Designing a minibinder against a SnoaL-like protein

The target is a SnoaL-like domain-containing protein from Actinomycetes.

Target sequence: MYHAIIRARVRSLWRRIGTGDYRAAVATAAPDLRFRFAGDTPLGAELVGRDGFEEWFRALYQRFPGIRLTAREVLVRGWPWRTTVVVRLDVAATLADGTPYRNEAVQWITLRWGRMTADEVLEDTKALDEACRRQDAAVAAATA

Starting binder sequence: SESIITDQDILNNAEIILYAADDPKALYEEDKKPWDKSDKSKLSKQELEERELFFRLAAPVLAKVLAERAAQ

Predicted starting complex, target first:
């Protein structure tokens, strides 16, 4: 029963993020949230706190306007004092040159009493880095 | 290692999950089971205190949810 409630709330959260309302994720964060986005890429991050977490999302949507993030599967383990949530995400965007970017991500979350205290994201970092380079080149060409 | 979690966070979580439950009393009892079966000597002092606070705060929330549903 508890796990089903958490799954539904996580799916609802990702639906709001998918419409561009990423502040919904920031609202669930503990003040000292530990956030890691894996990889030596323009979106790679290892930070603490809500402000950095919000800025990371802002940077994501600035680089990829109209990016689509879809929760494909949500797994929940544990109890209210420490819950592990794993989300499989589909990532899709149309780059500035009209070409598609696609990725798959895994998000590993720790919740404590409904607050997100840790959030670690892994995806195909080579694909992401290549998409960032393509996007930056396309934007530069359009403004030249 | 400890996140900043407040009494209000624990109360808000209790409200969220009990109001969302189809059977709030069953949920309240379900959340007790892992604690009743756990080796409490392996739990931190903070974990034990948070558990006690959660169930103390959640009991009146449960009563409120049940009363509101009975009035509908």
């Amino acid at each position: 029963m508890y796990h089903a409630i958490i799954r539904a709330r996580v799916r609802s959260l990702w639906r709001r993020i998918g419409t561009g309302d990423y502040r919904a994720a920031v609202a669930t964060a503990a003040p000292d949230l530990r956030f890691r986005f894996a990889g030596d890429t323009p979106l790679g991050a290892e930070l603490v706190g809500r402000d950095g977490f919000e800025e990371w999302f802002r940077a994501l949507y600035q680089r990829f306007p109209g990016i689509r993030l879809t929760a494909r599967e949500v797994l929940v383990r544990g109890w209210p004092w420490r819950t592990t949530v794993v989300v499989r995400l589909d990532v899709a965007a149309t780059l500035a040159d009209g070409t598609p970017y696609r990725n798959e991500a895994v998000q590993w979350i720790t919740l404590r009493w409904g607050r997100m205290t840790a959030d670690e994201v892994l995806e195909d970092t080579k694909a992401l880095d290549e998409a960032c380079r393509r996007q930056d080149a396309a934007v530069a060409a359009a403004t030249a | 290692s400890e996140s900043i979690i407040t009494d209000q966070d624990i109360l808000n979580n209790a409200e969220i999950i009990l109001y969302a439950a189809d059977d709030p009393k069953a949920l309240y009892e379900e959340d007790k089971k892992p604690w009743d079966k756990s080796d409490k000597s392996k739990l931190s002092k903070q974990e034990l205190e948070e558990r006690e606070l959660f169930f103390r705060l959640a009991a009146p929330v449960l009563a409120k949810v049940l009363a509101e549903r009975a009035a509908q």

All structures and effects on binding here are computed rather than measured, and reflect a structure prediction model's judgment of the interface.

1. What do D9E and I16Y, both in binder helix 1, do to the starting design? Predicted binding is greatly reduced. Originally, D9 forms a salt bridge with target R115 and I16 rests against target R9. The variant cannot be placed reliably, so although either longer side chain might fit poorly, neither can be singled out.

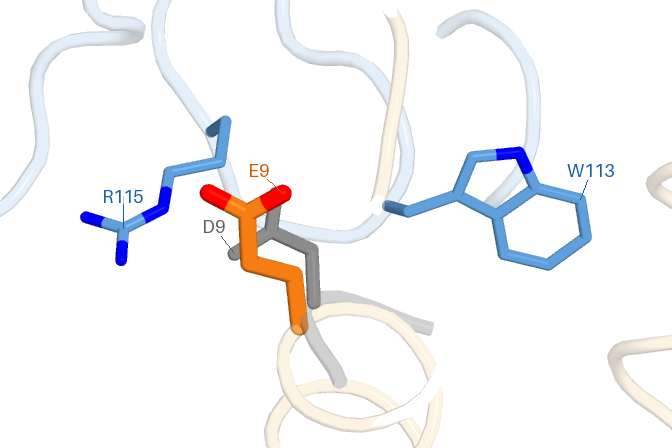
D9E overlaid on the earlier pose near target W113 and R115, with the old side chain gray, the new one orange and target residues blue. Only one of the repeated predictions is pictured each time, with dashes for its possible hydrogen bonds; the text counts only contacts that most of the models share.

2. How does the binder fare with N13D in helix 1 and L27K in helix 2? It ranks far worse, with no dependable binding mode. In the parent sequence, the best design so far, N13 touches target W113 and hydrogen-bonds to the backbone of target G114, while L27 lies against target M1 and Y2. Both mutations put charge at packed positions, and either could be costly.

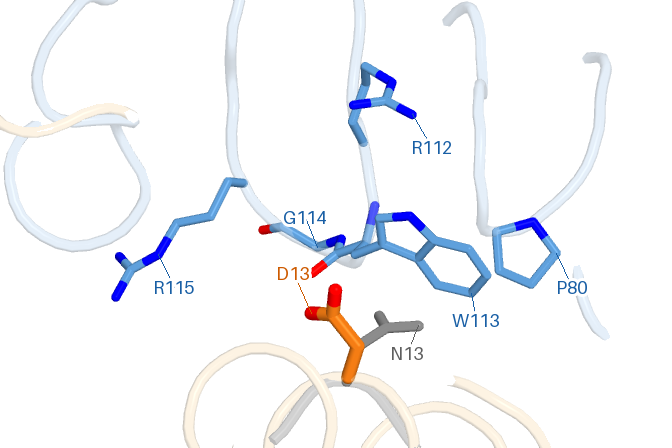
N13D overlaid on the earlier pose, with target P80, R112, W113, G114 and R115.

3. Does removing a hydroxyl from helix 2 with Y28F matter? Predicted affinity falls. Neither ring contacts the target consistently, so the effect is presumably indirect. The binder shifts, gaining contacts with target W79, P80 and W81 while its S3 and I4 let go of target T117 and D32, respectively.

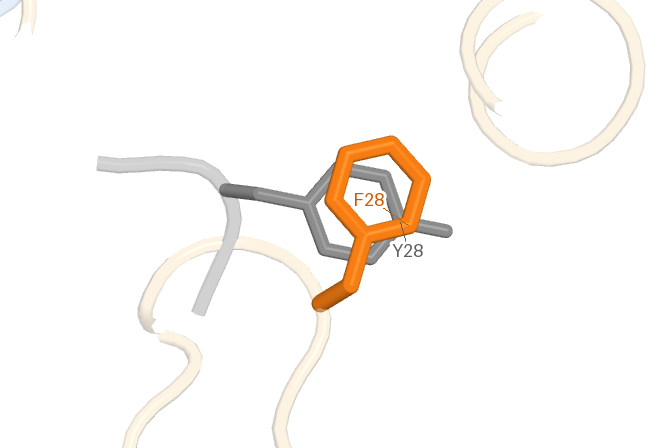
Y28F with the old binder overlaid on the new pose, and no target residue near enough to draw.

4. What follows from D9W in helix 1 and F54W in helix 3? The calculation disfavors the pair, and the binder sits differently. Position 9 trades its salt bridge to target R115 for contacts with target I5, I6 and R9. Position 54 leaves target W113 for M1, Y2, I5 and P80. The new packing apparently does not repay what is lost.

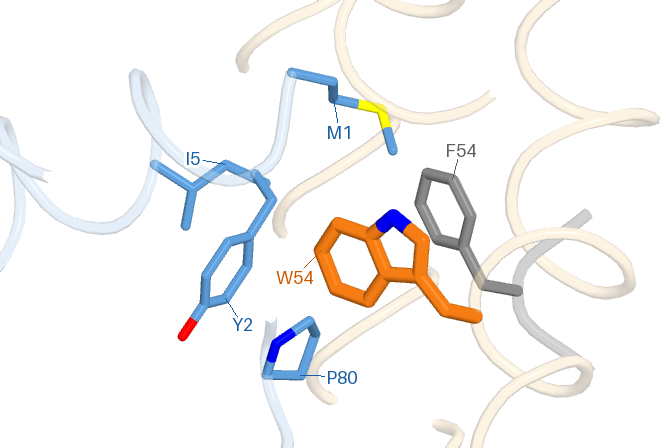
F54W with the old binder overlaid on the new pose, beside target M1, Y2, I5 and P80.

5. How do I17V in helix 1 and A26L in helix 2 compare with the parent sequence? They rank far worse, leaving the binder's placement uncertain. Beforehand, I17 contacts target Y2 and A26 only grazes target M1. Lost packing from valine or crowding from leucine could be responsible.

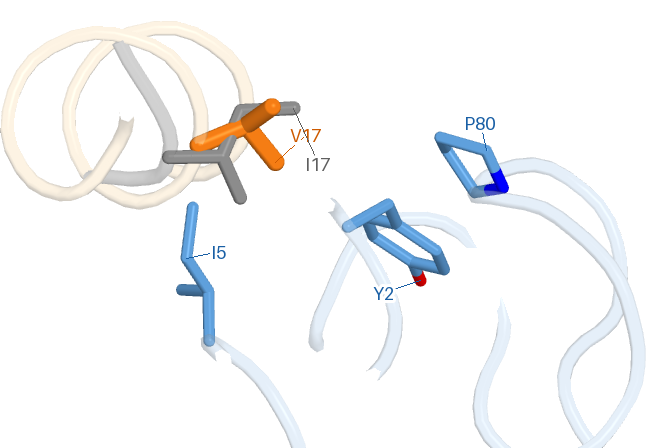
I17V overlaid on the earlier pose, with target Y2, I5 and P80.

6. What is the effect of P34V in helix 2? Predicted binding is greatly improved, and the mutation joins the parent sequence. Valine meets target W79 and W81 just as proline does, but binder R51 now reaches target W81 and W113, and binder F55 reaches W81 too. Replacing proline restores a backbone NH, which may let helix 2 settle and bring helix 3 closer.

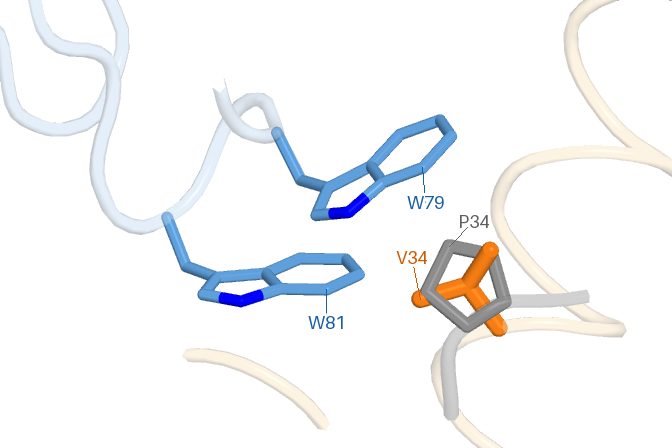
P34V beside target W79 and W81.

7. What happens with E50F in helix 3? Predicted affinity falls sharply, and no reliable complex emerges. E50 forms a salt bridge with target R112 and both touches and hydrogen-bonds to target W113. Phenylalanine can make neither polar interaction, and its rigid ring may also be hard to accommodate.

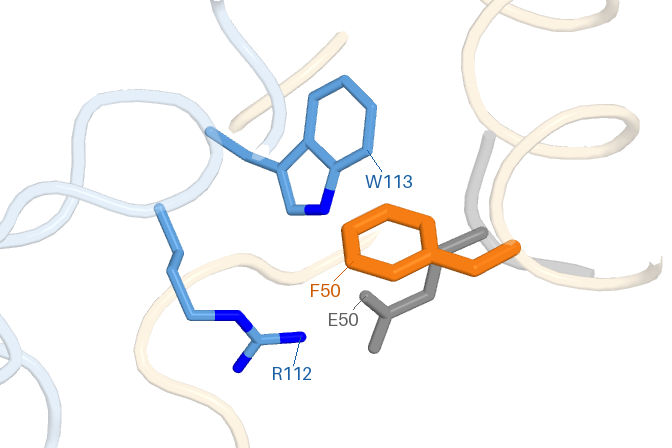
E50F overlaid on the earlier pose, with target R112 and W113.

8. Where do S1W at the binder's N-terminus and L27E in helix 2 leave the design? It ranks far worse. Position 1 merely swaps a faint contact with target R112 for one with R82. Position 27 keeps target M1 but loses Y2, and binder N13 loses its hydrogen bond to target G114. Together with L27K, this suggests that charge suits position 27 poorly, though neither mutation is tested alone.

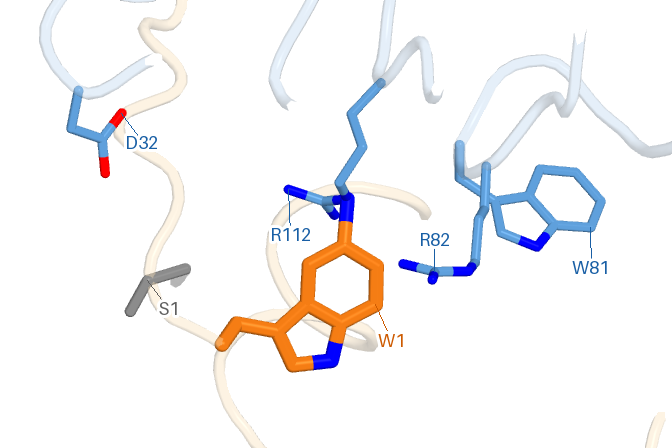
S1W with target D32, W81, R82 and R112.

9. How does the calculation treat E30Q and W35F, both in helix 2? It favors them, and both enter the parent sequence. Position 30 still contacts target W79, and position 35 still contacts target W81. A neutral amide or a smaller ring may sit more comfortably beside these tryptophans, but the unchanged contacts do not explain the gain.

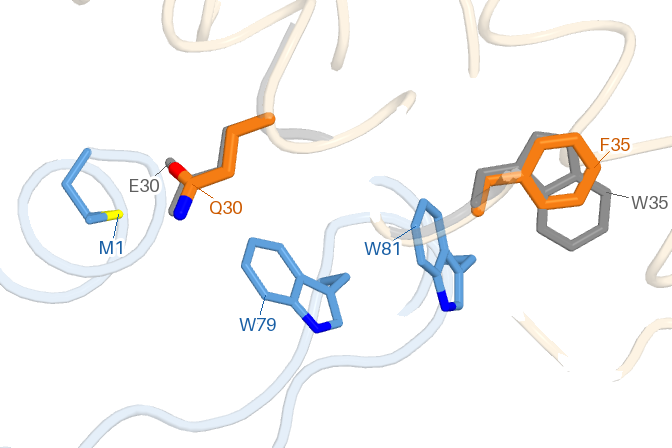
E30Q and W35F with target M1, W79 and W81.

10. What comes of pairing N13R in helix 1 with F54W in helix 3? Predicted binding is greatly reduced, and the model cannot settle on a placement. N13 and F54 both lie against target W113, with N13 also hydrogen-bonded to target G114. Enlarging either may crowd this tryptophan.

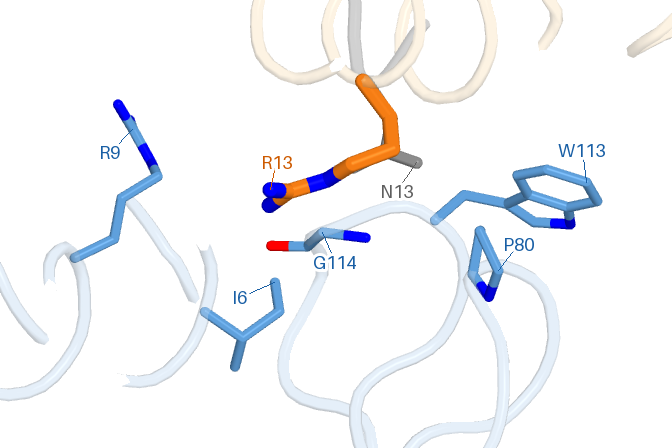
N13R with target I6, R9, P80, W113 and G114.

11. What do two added rings, A20F in helix 1 and D31Y in helix 2, do? Predicted affinity drops steeply. Position 20 stays on target I5, and position 31 extends from target P80 to Y2 and W79 as well. However, binder N13 loses its hydrogen bond, I17 loses target I5 and Q30 loses target W79, so the extra bulk may displace neighbors.

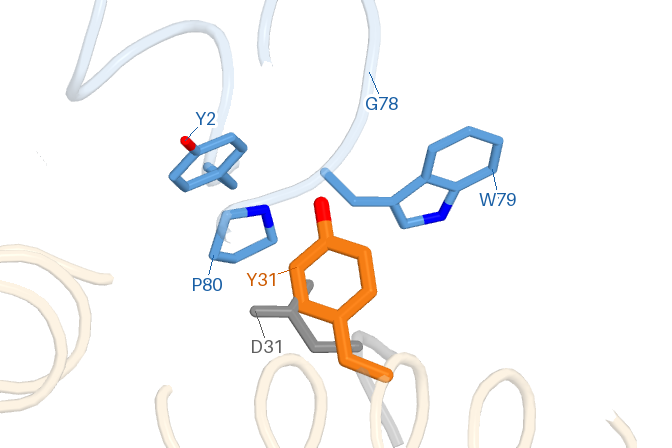
D31Y with target Y2, G78, W79 and P80.

12. How does N13D fare when its partner is L27V? Predicted binding is essentially unchanged, and the parent sequence stays. D13 retains the contact with target W113 and the hydrogen bond to G114, while position 27 moves from target Y2 to target M1 and I5. This points to L27K as the likelier problem in trial 2, although the parent sequence has since changed.

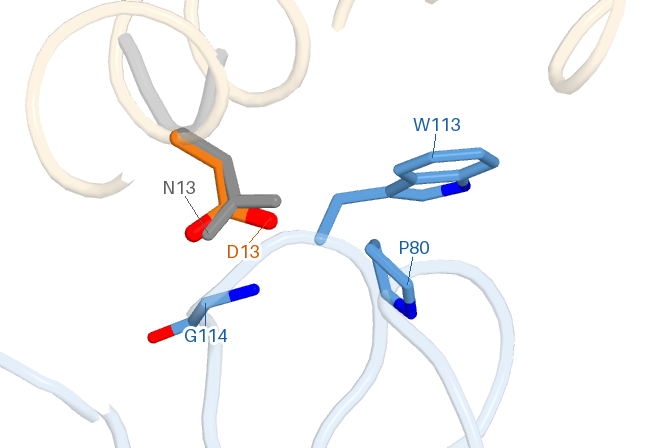
N13D with target P80, W113 and G114.

13. What results from I16L in helix 1 plus the charge reversal E50R in helix 3? The design ranks about the same, and neither mutation is kept. L16 still touches target R9. R50 stays against target W113 but lacks the hydrogen bond to it and the salt bridge to target R112. Those bonds therefore seem dispensable, unless I16L compensates.

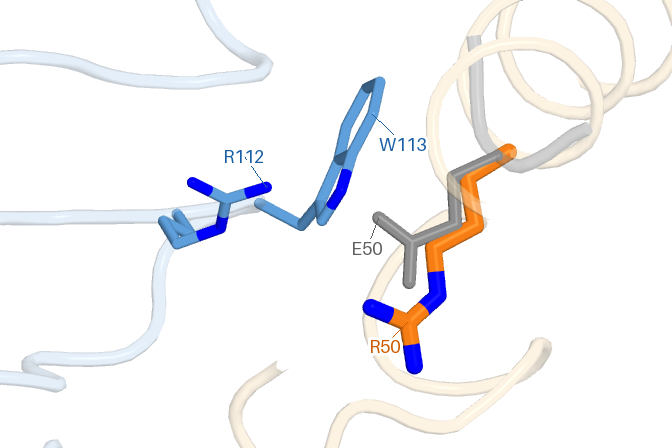
E50R beside target R112 and W113.

14. And what about I16A and E50W at the same positions? The calculation strongly disfavors them and yields no trustworthy pose. Alanine removes most of the side chain that meets target R9, while tryptophan adds a ring beside target R112 and W113. Given E50F and E50R, position 50 seems to tolerate flexible, charged side chains better than aromatic ones.

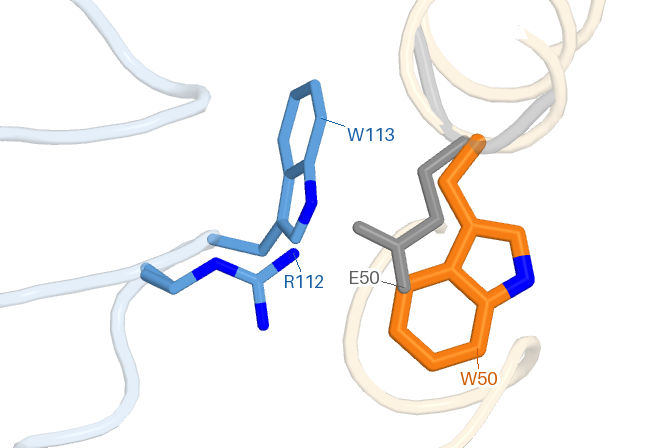
E50W overlaid on the earlier pose, with target R112 and W113.

15. Does R51V in helix 3 make a difference? Predicted affinity holds roughly level, and the parent sequence keeps R51. Valine still touches target W81 and W113, although binder F55 loses W81. Position 51 thus appears to contribute through packing more than charge.

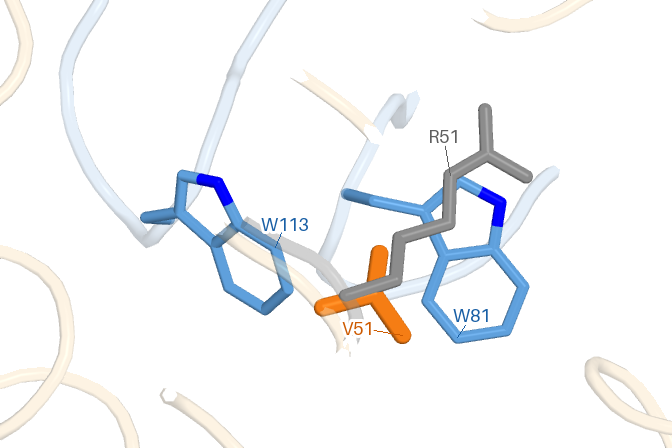
R51V beside target W81 and W113.

16. How does the binder respond to I4Y in its N-terminal loop and I17V in helix 1? Predicted binding is reduced. Y4 remains against target P31 and D32 but loses the backbone hydrogen bond to D32, while V17 keeps target Y2 and I5. Binder S3 also leaves target T117, and binder N13 loses its hydrogen bond. The loop may be unseated, but I17V, also present in trial 5, could share responsibility.

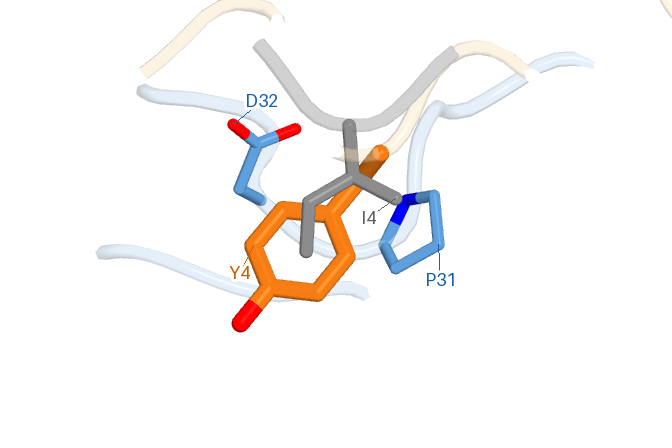
I4Y beside target P31 and D32.

17. What is the outcome of A21G, in the loop after helix 1, with F35M in helix 2? The pair ranks far worse. Position 21 still only brushes target I5 and M35 still meets target W81, though binder I17 loses target I5. These small changes hardly explain the drop; a looser loop or the missing aromatic ring might contribute.

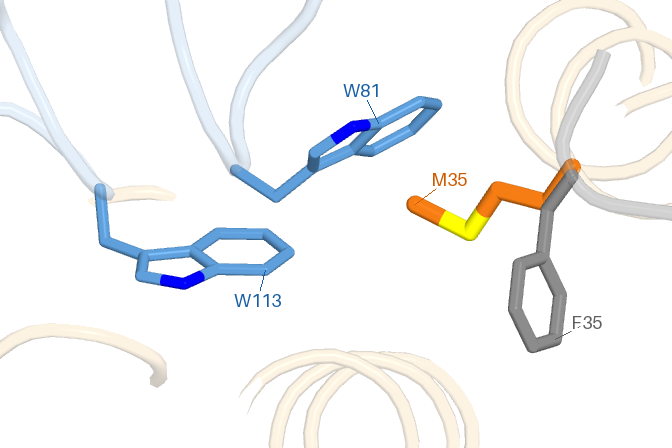
F35M with target W81 and W113.

18. What happens with E2L in the N-terminal loop and D31L in helix 2? Predicted affinity rises, and both mutations pass into the parent sequence. E2 only skims target D32, whereas L2 rests against target R112. L31 keeps target P80 and adds W79. Removing an acid near D32 or matching the nonpolar W79 and P80 could each help, and their shares cannot be separated.

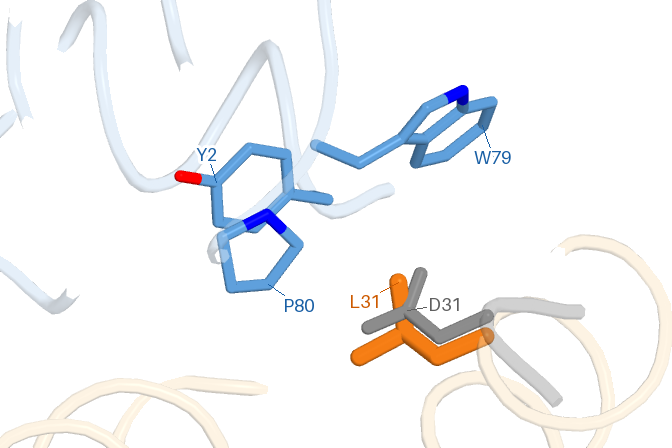
D31L with target Y2, W79 and P80.

19. How do A21F and D23M, in the loop between helices 1 and 2, affect the design? Predicted binding is greatly reduced, with no reliable placement. A21 and D23 make only glancing contacts with target I5 and M1, respectively, which leaves the result unexplained. Larger nonpolar side chains may disturb the turn.

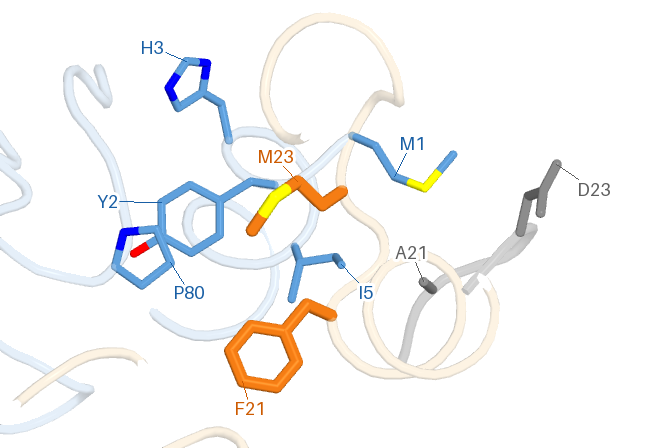
A21F and D23M overlaid on the earlier pose, with target M1, Y2, H3, I5 and P80.

The best design overall comes from trial 18 and carries E2L, E30Q, D31L, P34V and W35F. It ranks far better than the start, and its interface is predicted with confidence.

Final binder sequence: SLSIITDQDILNNAEIILYAADDPKALYEQLKKVFDKSDKSKLSKQELEERELFFRLAAPVLAKVLAERAAQ

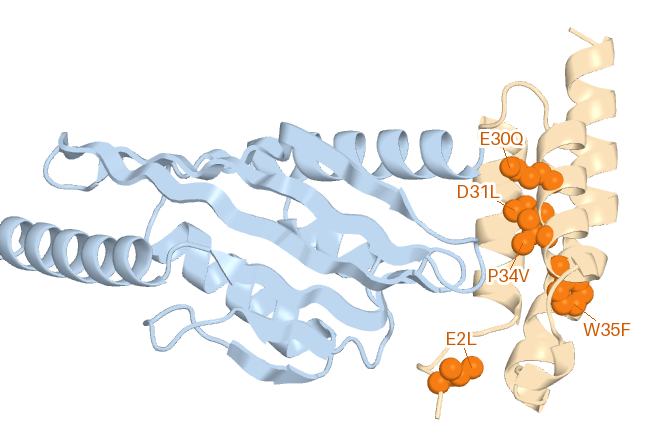
The final complex, with the target pale blue, the binder pale orange and side chains that differ from the start as orange spheres.

The predictions favor an uncharged, mostly nonpolar helix 2 face against the target's W79, P80 and W81 loop. Binder Q30, L31, V34 and F35 supply it, and only valine at 34 has its benefit shown in isolation. Target W113 is surrounded by binder I5, I10, N13, E50, R51 and F54. Here the calculations accept a small polar residue at 13, a flexible residue of either charge at 50, and arginine or valine at 51.

Against target M1, Y2 and I5, the favored designs keep aliphatic residues at binder positions 17, 20 and 27, with isoleucine or leucine at 16 beside target R9. They also preserve binder I4's backbone bond to target D32 and binder D9's salt bridge to target R115. Binder N13's hydrogen bond disappears in several disfavored variants, but the final design lacks it too, so it seems inessential.

The predictions argue against an aromatic ring at binder position 50 and against Y28F. Less certainly, because the mutations come in pairs, they disfavor charge at 27, a shorter side chain at 17, changes to the loop around 21, and bulkier rings at 4, 9, 16, 20, 31 or 54.